User: The target is a bacterial DUF3848 domain-containing protein, possibly a single domain of it: MDEKDFLELLISDRMAMHYDRFKKECPPTAEQAAEAEEADRVHELLYRQLTPEQRELLELYEDGVNSGAARENEFYYRAGFRDGINLDRLIKEMKEKR

The starting binder is this nanobody: QVQLVESGGGLVQAGGSLRLSCAASRRDFLLLNMAWFRQAPGKEREFVAKIRRFNGRTTYGDSVKGRFTISRDNAEYLVYLQMDSLKPEDTAVYYCAAREGPGGLEEEEYYDYWGQGTQVTVSS

Here is the predicted structure of the unmutated complex.
Amino acid sequence: MDEKDFLELLISDRMAMHYDRFKKECPPTAEQAAEAEEADRVHELLYRQLTPEQRELLELYEDGVNSGAARENEFYYRAGFRDGINLDRLIKEMKEKR
Amino acid sequence: QVQLVESGGGLVQAGGSLRLSCAASRRDFLLLNMAWFRQAPGKEREFVAKIRRFNGRTTYGDSVKGRFTISRDNAEYLVYLQMDSLKPEDTAVYYCAAREGPGGLEEEEYYDYWGQGTQVTVSS
Repeated sequence: MDEKDFLELLISDRMAMHYDRFKKECPPTAEQAAEAEEADRVHELLYRQLTPEQRELLELYEDGVNSGAARENEFYYRAGFRDGINLDRLIKEMKEKR
Repeated sequence: QVQLVESGGGLVQAGGSLRLSCAASRRDFLLLNMAWFRQAPGKEREFVAKIRRFNGRTTYGDSVKGRFTISRDNAEYLVYLQMDSLKPEDTAVYYCAAREGPGGLEEEEYYDYWGQGTQVTVSS
């Protein structure tokens, strides 16, 4: 396995772990929990009014939003990973621009 | 081309608890929407619970809401079903299912991969 293949496996494994860790380590604040509870209530009210076909469309929409967020999470994780590897160089460049 | 293997079934008295596990064979487990279904003798397969890929949002069938909990361990490629306050009517073969794709997910025809099932028997 070459270095690039190893890095992709490492990134993949670390991201899966971070999804698990987020749920555990970043509990919502009371305000965030209250907002989530209200959102769940509104979703349930809407869902009960929908036909089976409309419920399927809502599920597809929600999965699309969820997948888009996951793609954005991966982008930011990789960007942070690259910045971490290059931290000394990035600090030097910032100091030279002052 | 996902293989799913359930475990943890068995005989338990009413009021008891069991935890089912489902191991997936594929490294891209994070991309899978996962669910549990069950089938009692002479009945159609029934949706029990699902857990979405990425954000881990859960949904439960009405008959198990409040008693069962689905969870996932993305790093270990595992899905769990914690079953508390078990009743004789929970007796069934329990199946793990996976969807490699978007939503629509309480009907069995949306799931691409299925385990062989594990028997849960609840005695009165």

Where does it sit on the target?

Expert: It lies against a helical surface rich in acidic residues. Numbering runs sequentially along each chain, without an antibody scheme. In the binder's CDR2, K50, R52 and R53 form salt bridges to the target's patch of E59, E62 and D63, while F54 and N55 meet target N66. CDR1 reaches target L9, D13 and Y19, CDR3 lies by target E56, L60 and D63, and the framework touches target A16, M17 and D20. All structures and outcomes are computed, not measured, with each effect coming from a comparison of predicted interfaces.

User: What happens with the binder mutations L30F, P102V and G103Y?

Expert: L30 in CDR1 rests on target Y19. In CDR3, P102 sits against target L60 and D63, and G103 grazes target E59, L60 and D63. The variant is predicted to bind far worse than the start. The model cannot place it reliably, so no single mutation can be blamed.

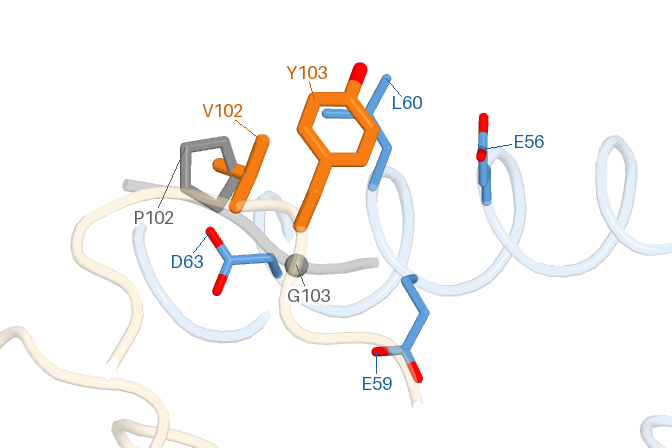
P102V and G103Y are shown near target E56, E59, L60 and D63, with old side chains gray, new ones orange and target residues blue. Only one of the repeated predictions is pictured each time, with dashes for its possible hydrogen bonds; the description keeps to bonds found in a majority of the models.

User: What about L30I on the starting design?

Expert: This replaces the leucine lying against target Y19, and it comes out behind in the prediction. I30 touches target A16 instead, while binder F54 loses target Y19 and binder R53 loses its backbone hydrogen bond to target N66. Isoleucine branches closer to the backbone, which may shift how both loops sit.

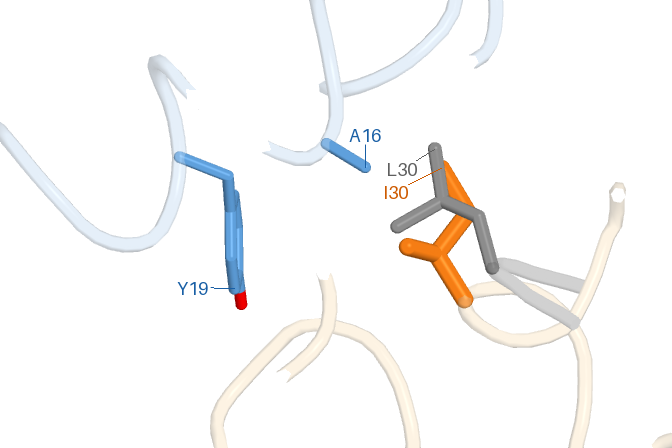
L30I is shown with target A16 and Y19.

User: And G103W?

Expert: The glycine only skims target E59, L60 and D63. Tryptophan is predicted to weaken binding greatly. Its ring lies against target E56, E59 and L60, and other contacts appear, but binder R27 loses its salt bridge to target D13. Fitting so much bulk may displace the rest of the nanobody.

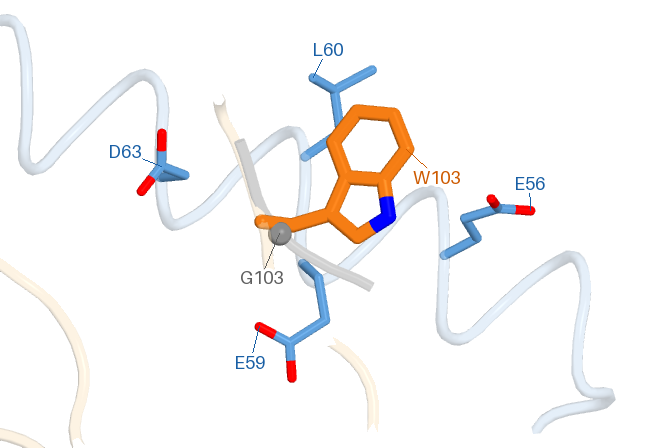
G103W appears beside target E56, E59, L60 and D63.

User: How do F54I, P102F and G104K fare together?

Expert: F54 nestles among target Y19, N66, S67 and A70, P102 meets target L60 and D63, and G104 in CDR3 brushes target E59. This variant is much less likely to bind, by the model. It has no dependable placement, so contacts cannot explain why.

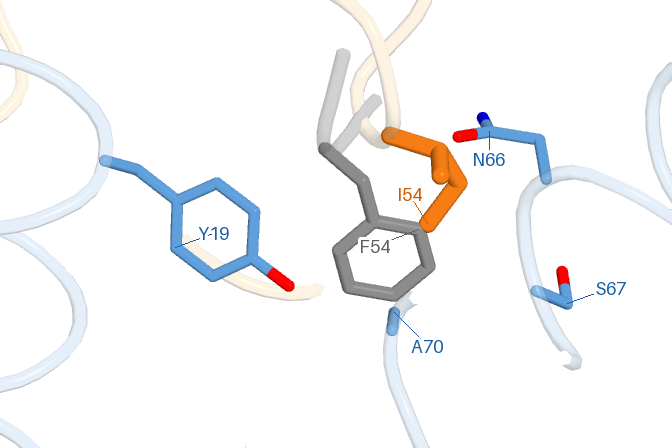
F54I, laid onto the earlier design's pose, is shown with target Y19, N66, S67 and A70.

User: What do R52V, F54N and N55H do to CDR2?

Expert: R52 forms salt bridges with target E59 and E62, F54 covers the patch around target Y19 and A70, and N55 hydrogen-bonds to target N66. The combination comes out far behind in the prediction, with no trustworthy complex. Removing a positive charge and a hydrophobic ring together is plausibly costly, though the effects cannot be separated.

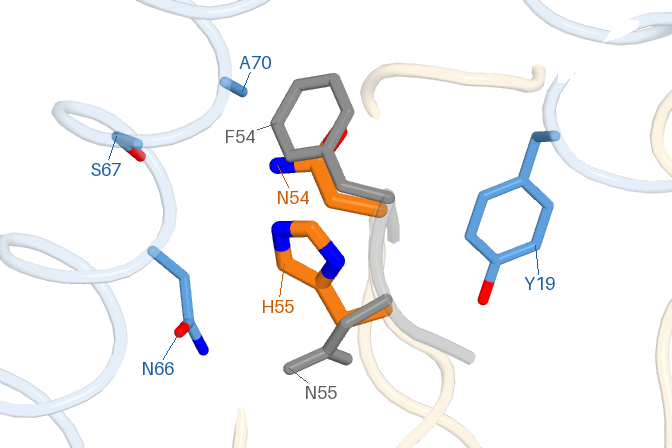
F54N and N55H are drawn with target Y19, N66, S67 and A70.

User: What if the only mutation is N55S?

Expert: The asparagine both leans on and hydrogen-bonds to target N66. Serine is predicted to diminish binding. It hardly reaches that residue, and binder R53 also loses its backbone bond there, while binder R27 loses its salt bridge to target D13. Serine is polar but probably too short to replace the amide.

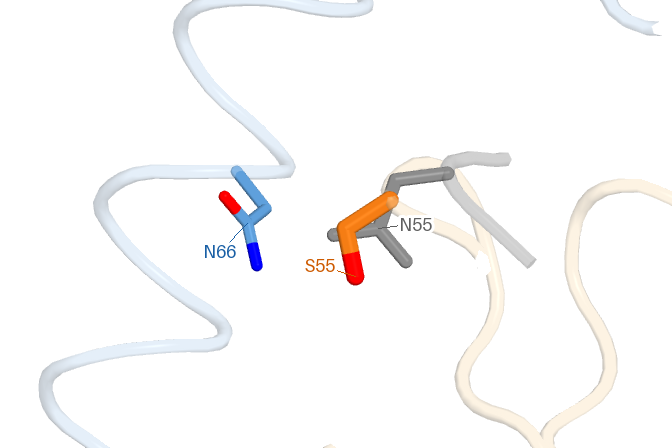
N55S is shown next to target N66.

User: How does L31N do?

Expert: L31 in CDR1 has no lasting contact with the target. The variant is predicted to bind better and becomes the best design so far, so L31N carries forward. N31 makes no lasting contact either, and binder R53 loses a hydrogen bond to target S67. The contacts do not explain the gain, though an effect on loop shape is possible.

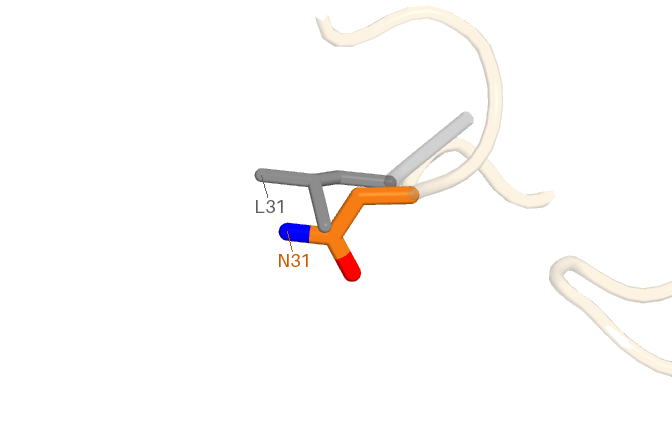
L31N is shown with no target residue close enough to draw.

User: What comes of adding N33W, R53F and G101L?

Expert: N33 in CDR1 grazes target D63, and G101 in CDR3 has no consistent partner. R53 makes a salt bridge to target D63 and a backbone hydrogen bond to target N66. This step is predicted to weaken binding sharply, and the model finds no convincing arrangement. The lost charge pair or the added bulk could be responsible.

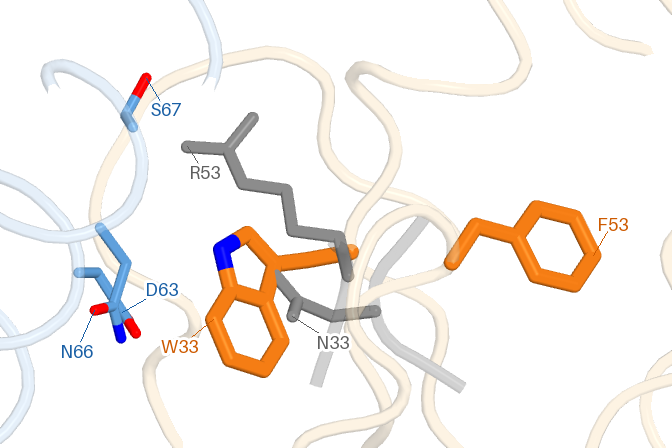
R53F and N33W appear with target D63, N66 and S67.

User: And F54L?

Expert: In the best design so far, F54 lies against target Y19, N66 and A70. With leucine, the nanobody is less likely to bind, by the model. L54 keeps the same partners, so the contacts alone give no reason. The broader aromatic ring may simply cover this surface better.

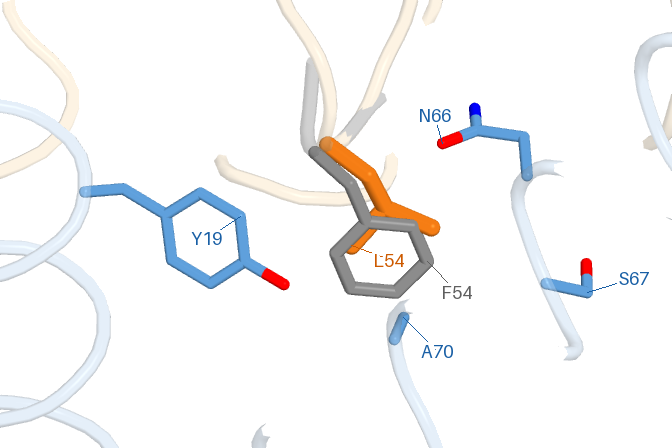
F54L is shown among target Y19, N66, S67 and A70.

User: What does Y110I change?

Expert: Y110 in CDR3 hydrogen-bonds to target E56 in the starting design, but has no stable contact once L31N is present. Predicted binding stays about the same, and the mutation is not kept. I110 also lacks a partner, which suggests the ring contributes little here. Elsewhere, binder K65 nears the like-charged target R48, and binder R27 stops resting on target L9.

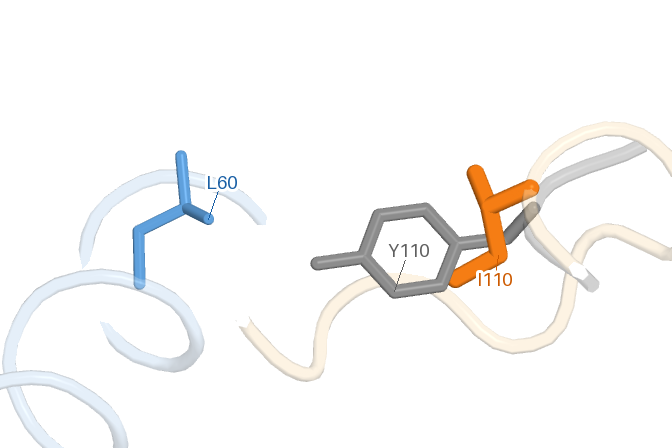
Y110I is drawn with target L60.

User: What about R57T, G103S and G104R?

Expert: R57 in CDR2 makes a salt bridge to target D40 and touches and hydrogen-bonds to target H43. Both glycines skim target E59, with G103 also near target L60 and D63. This step comes out ahead in the prediction, and all three mutations join L31N in the best design so far.

S103 hydrogen-bonds to target E59 and makes a backbone hydrogen bond with target D63. R104 forms a salt bridge with target E56, and binder L105 settles against target R55. T57 has no lasting contact, and binder R52 loses its bridge to target E62. A better match between CDR3 and the acidic helix probably outweighs those losses, but this step cannot divide the credit.

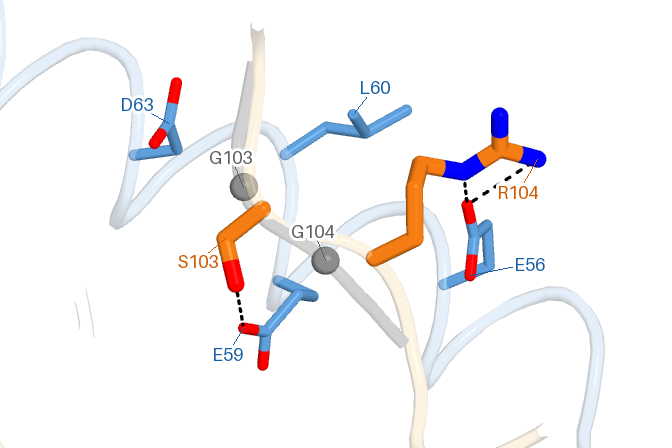
G103S and G104R are shown with target E56, E59, L60 and D63.

User: From there, what do L30H, P102R and R104S do?

Expert: L30 rests on target Y19, P102 now only brushes target L60 and D63, and R104 pairs with target E56. The variant is predicted to bind far worse. Its placement is too uncertain to read contacts from, but an arginine elsewhere in CDR3 evidently does not rescue this combination.

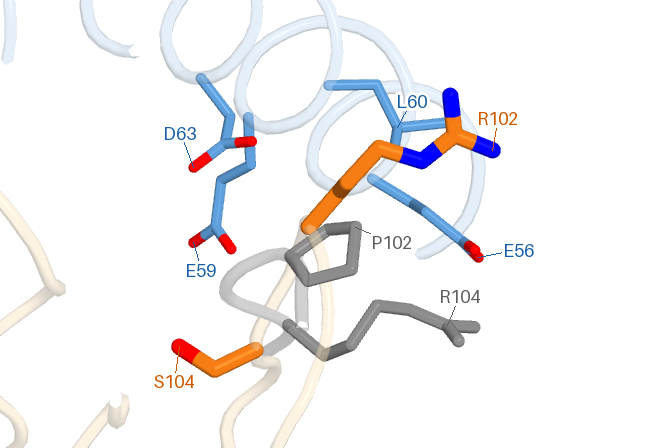
R104S and P102R appear beside target E56, E59, L60 and D63.

User: How does Y110D compare with the best design so far?

Expert: Here the tyrosine makes only glancing contact with target E56. Aspartate is predicted to diminish binding. D110 has no steady partner, binder R52 regains target E62, and binder F54 loses target S67. Since isoleucine is tolerated earlier, the likelier problem is a negative charge near an acidic surface.

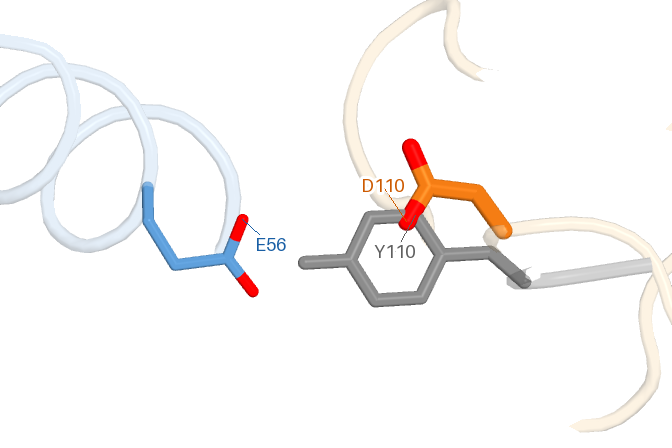
Y110D is shown with target E56.

User: And R104S by itself?

Expert: R104 lies along target E56 and forms a salt bridge with it. Serine comes out far behind in the prediction. S104 merely grazes target E59, and neighbouring binder S103 loses its hydrogen bonds to target E59 and D63. Binder R52 regains target E62 and binder P102 meets target L60, without making up the difference. The arginine seems both to pair with the target and to hold its loop in place.

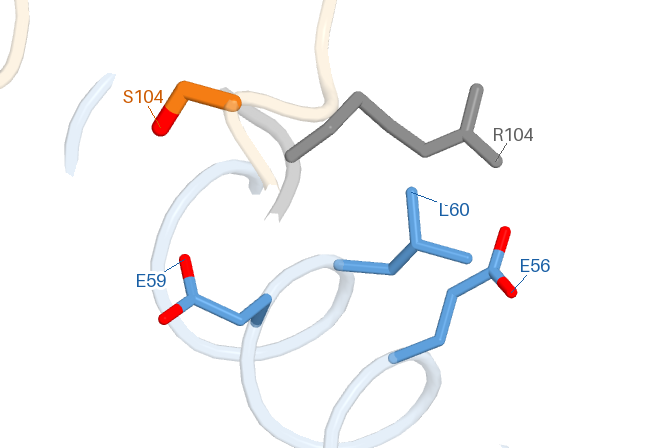
R104S is drawn with target E56, E59 and L60.

User: What happens with R53K, N55Y and L105T?

Expert: R53 bridges to target D63 and has a backbone hydrogen bond with target N66. N55 hydrogen-bonds to target N66 and K23, and L105 in CDR3 lies across target R55, E56 and E59. Together the mutations make binding much less likely, by the model.

K53 just brushes target S67, and T105 scarcely reaches target E59. Y55 touches target Y19, N66 and A69 and gains a hydrogen bond to target N73, but loses those to target N66. Binder F54 and S103 also lose contacts. The tyrosine's gains apparently cannot offset losses across both loops.

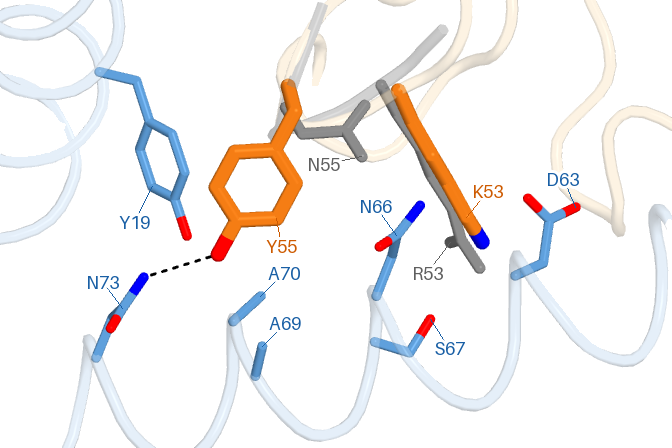
N55Y and R53K are shown with target Y19, D63, N66, S67, A69, A70 and N73.

User: What about N55G?

Expert: N55 holds target N66 through side-chain and backbone hydrogen bonds, and has a backbone bond with target K23. Glycine is predicted to bind worse. Only the bond to target K23 remains, and binder F54 also loses target N66. As with serine, the missing amide probably loosens this part of CDR2.

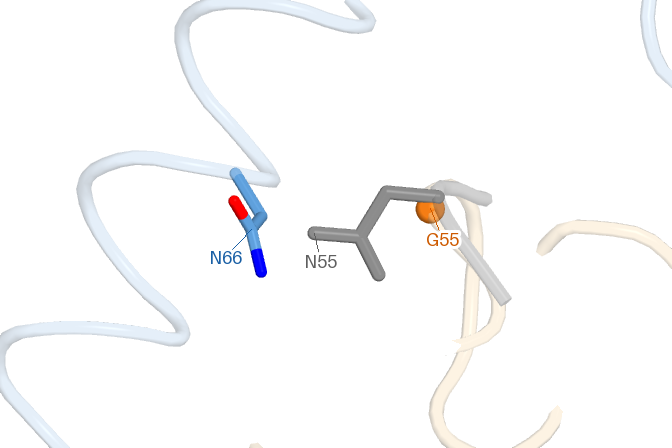
N55G appears next to target N66.

User: Which design is best overall?

Expert: The one carrying L31N, R57T, G103S and G104R, which is predicted to bind far better than the start: QVQLVESGGGLVQAGGSLRLSCAASRRDFLNLNMAWFRQAPGKEREFVAKIRRFNGTTTYGDSVKGRFTISRDNAEYLVYLQMDSLKPEDTAVYYCAAREGPSRLEEEEYYDYWGQGTQVTVSS

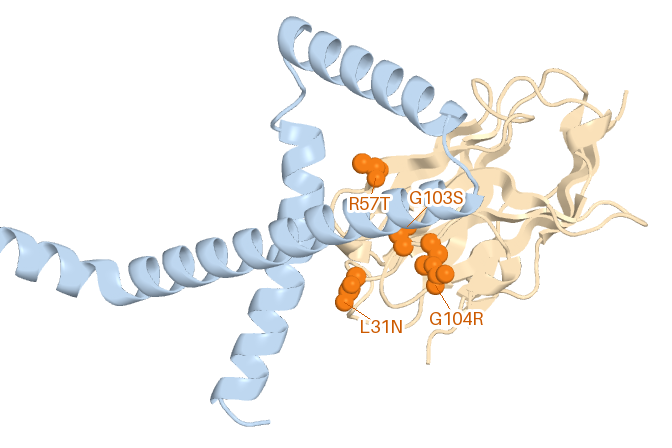
The whole final complex has the target in pale blue and the binder in pale orange, with side chains that differ from the start as orange spheres.

User: So what does this target want from a binder?

Expert: The predictions favor positive charges and hydrogen-bond donors placed precisely along its acidic helix. Binder R104 against target E56 has the clearest support. Binder K50 and R52 pair with target E59, binder R53 pairs with target D63, and the small, polar binder S103 bonds to both acids, with L105 adding hydrophobic contact nearby.

They also favor the binder's aromatic F54 and amide-bearing N55 around target N66, its L30 against target Y19 and, for unclear reasons, its N31. Binder R27 at target L9 and D13, and framework N74 and A75 around target D20, complete the modelled interface, though no step tests them.

They disfavor a bulky ring at binder position 103, shorter side chains at 55 or 104, isoleucine at 30, leucine at 54 and a negative charge at 110. Several variants gain contacts and still fall behind in predicted binding, so each new contact has to be weighed against what it disturbs.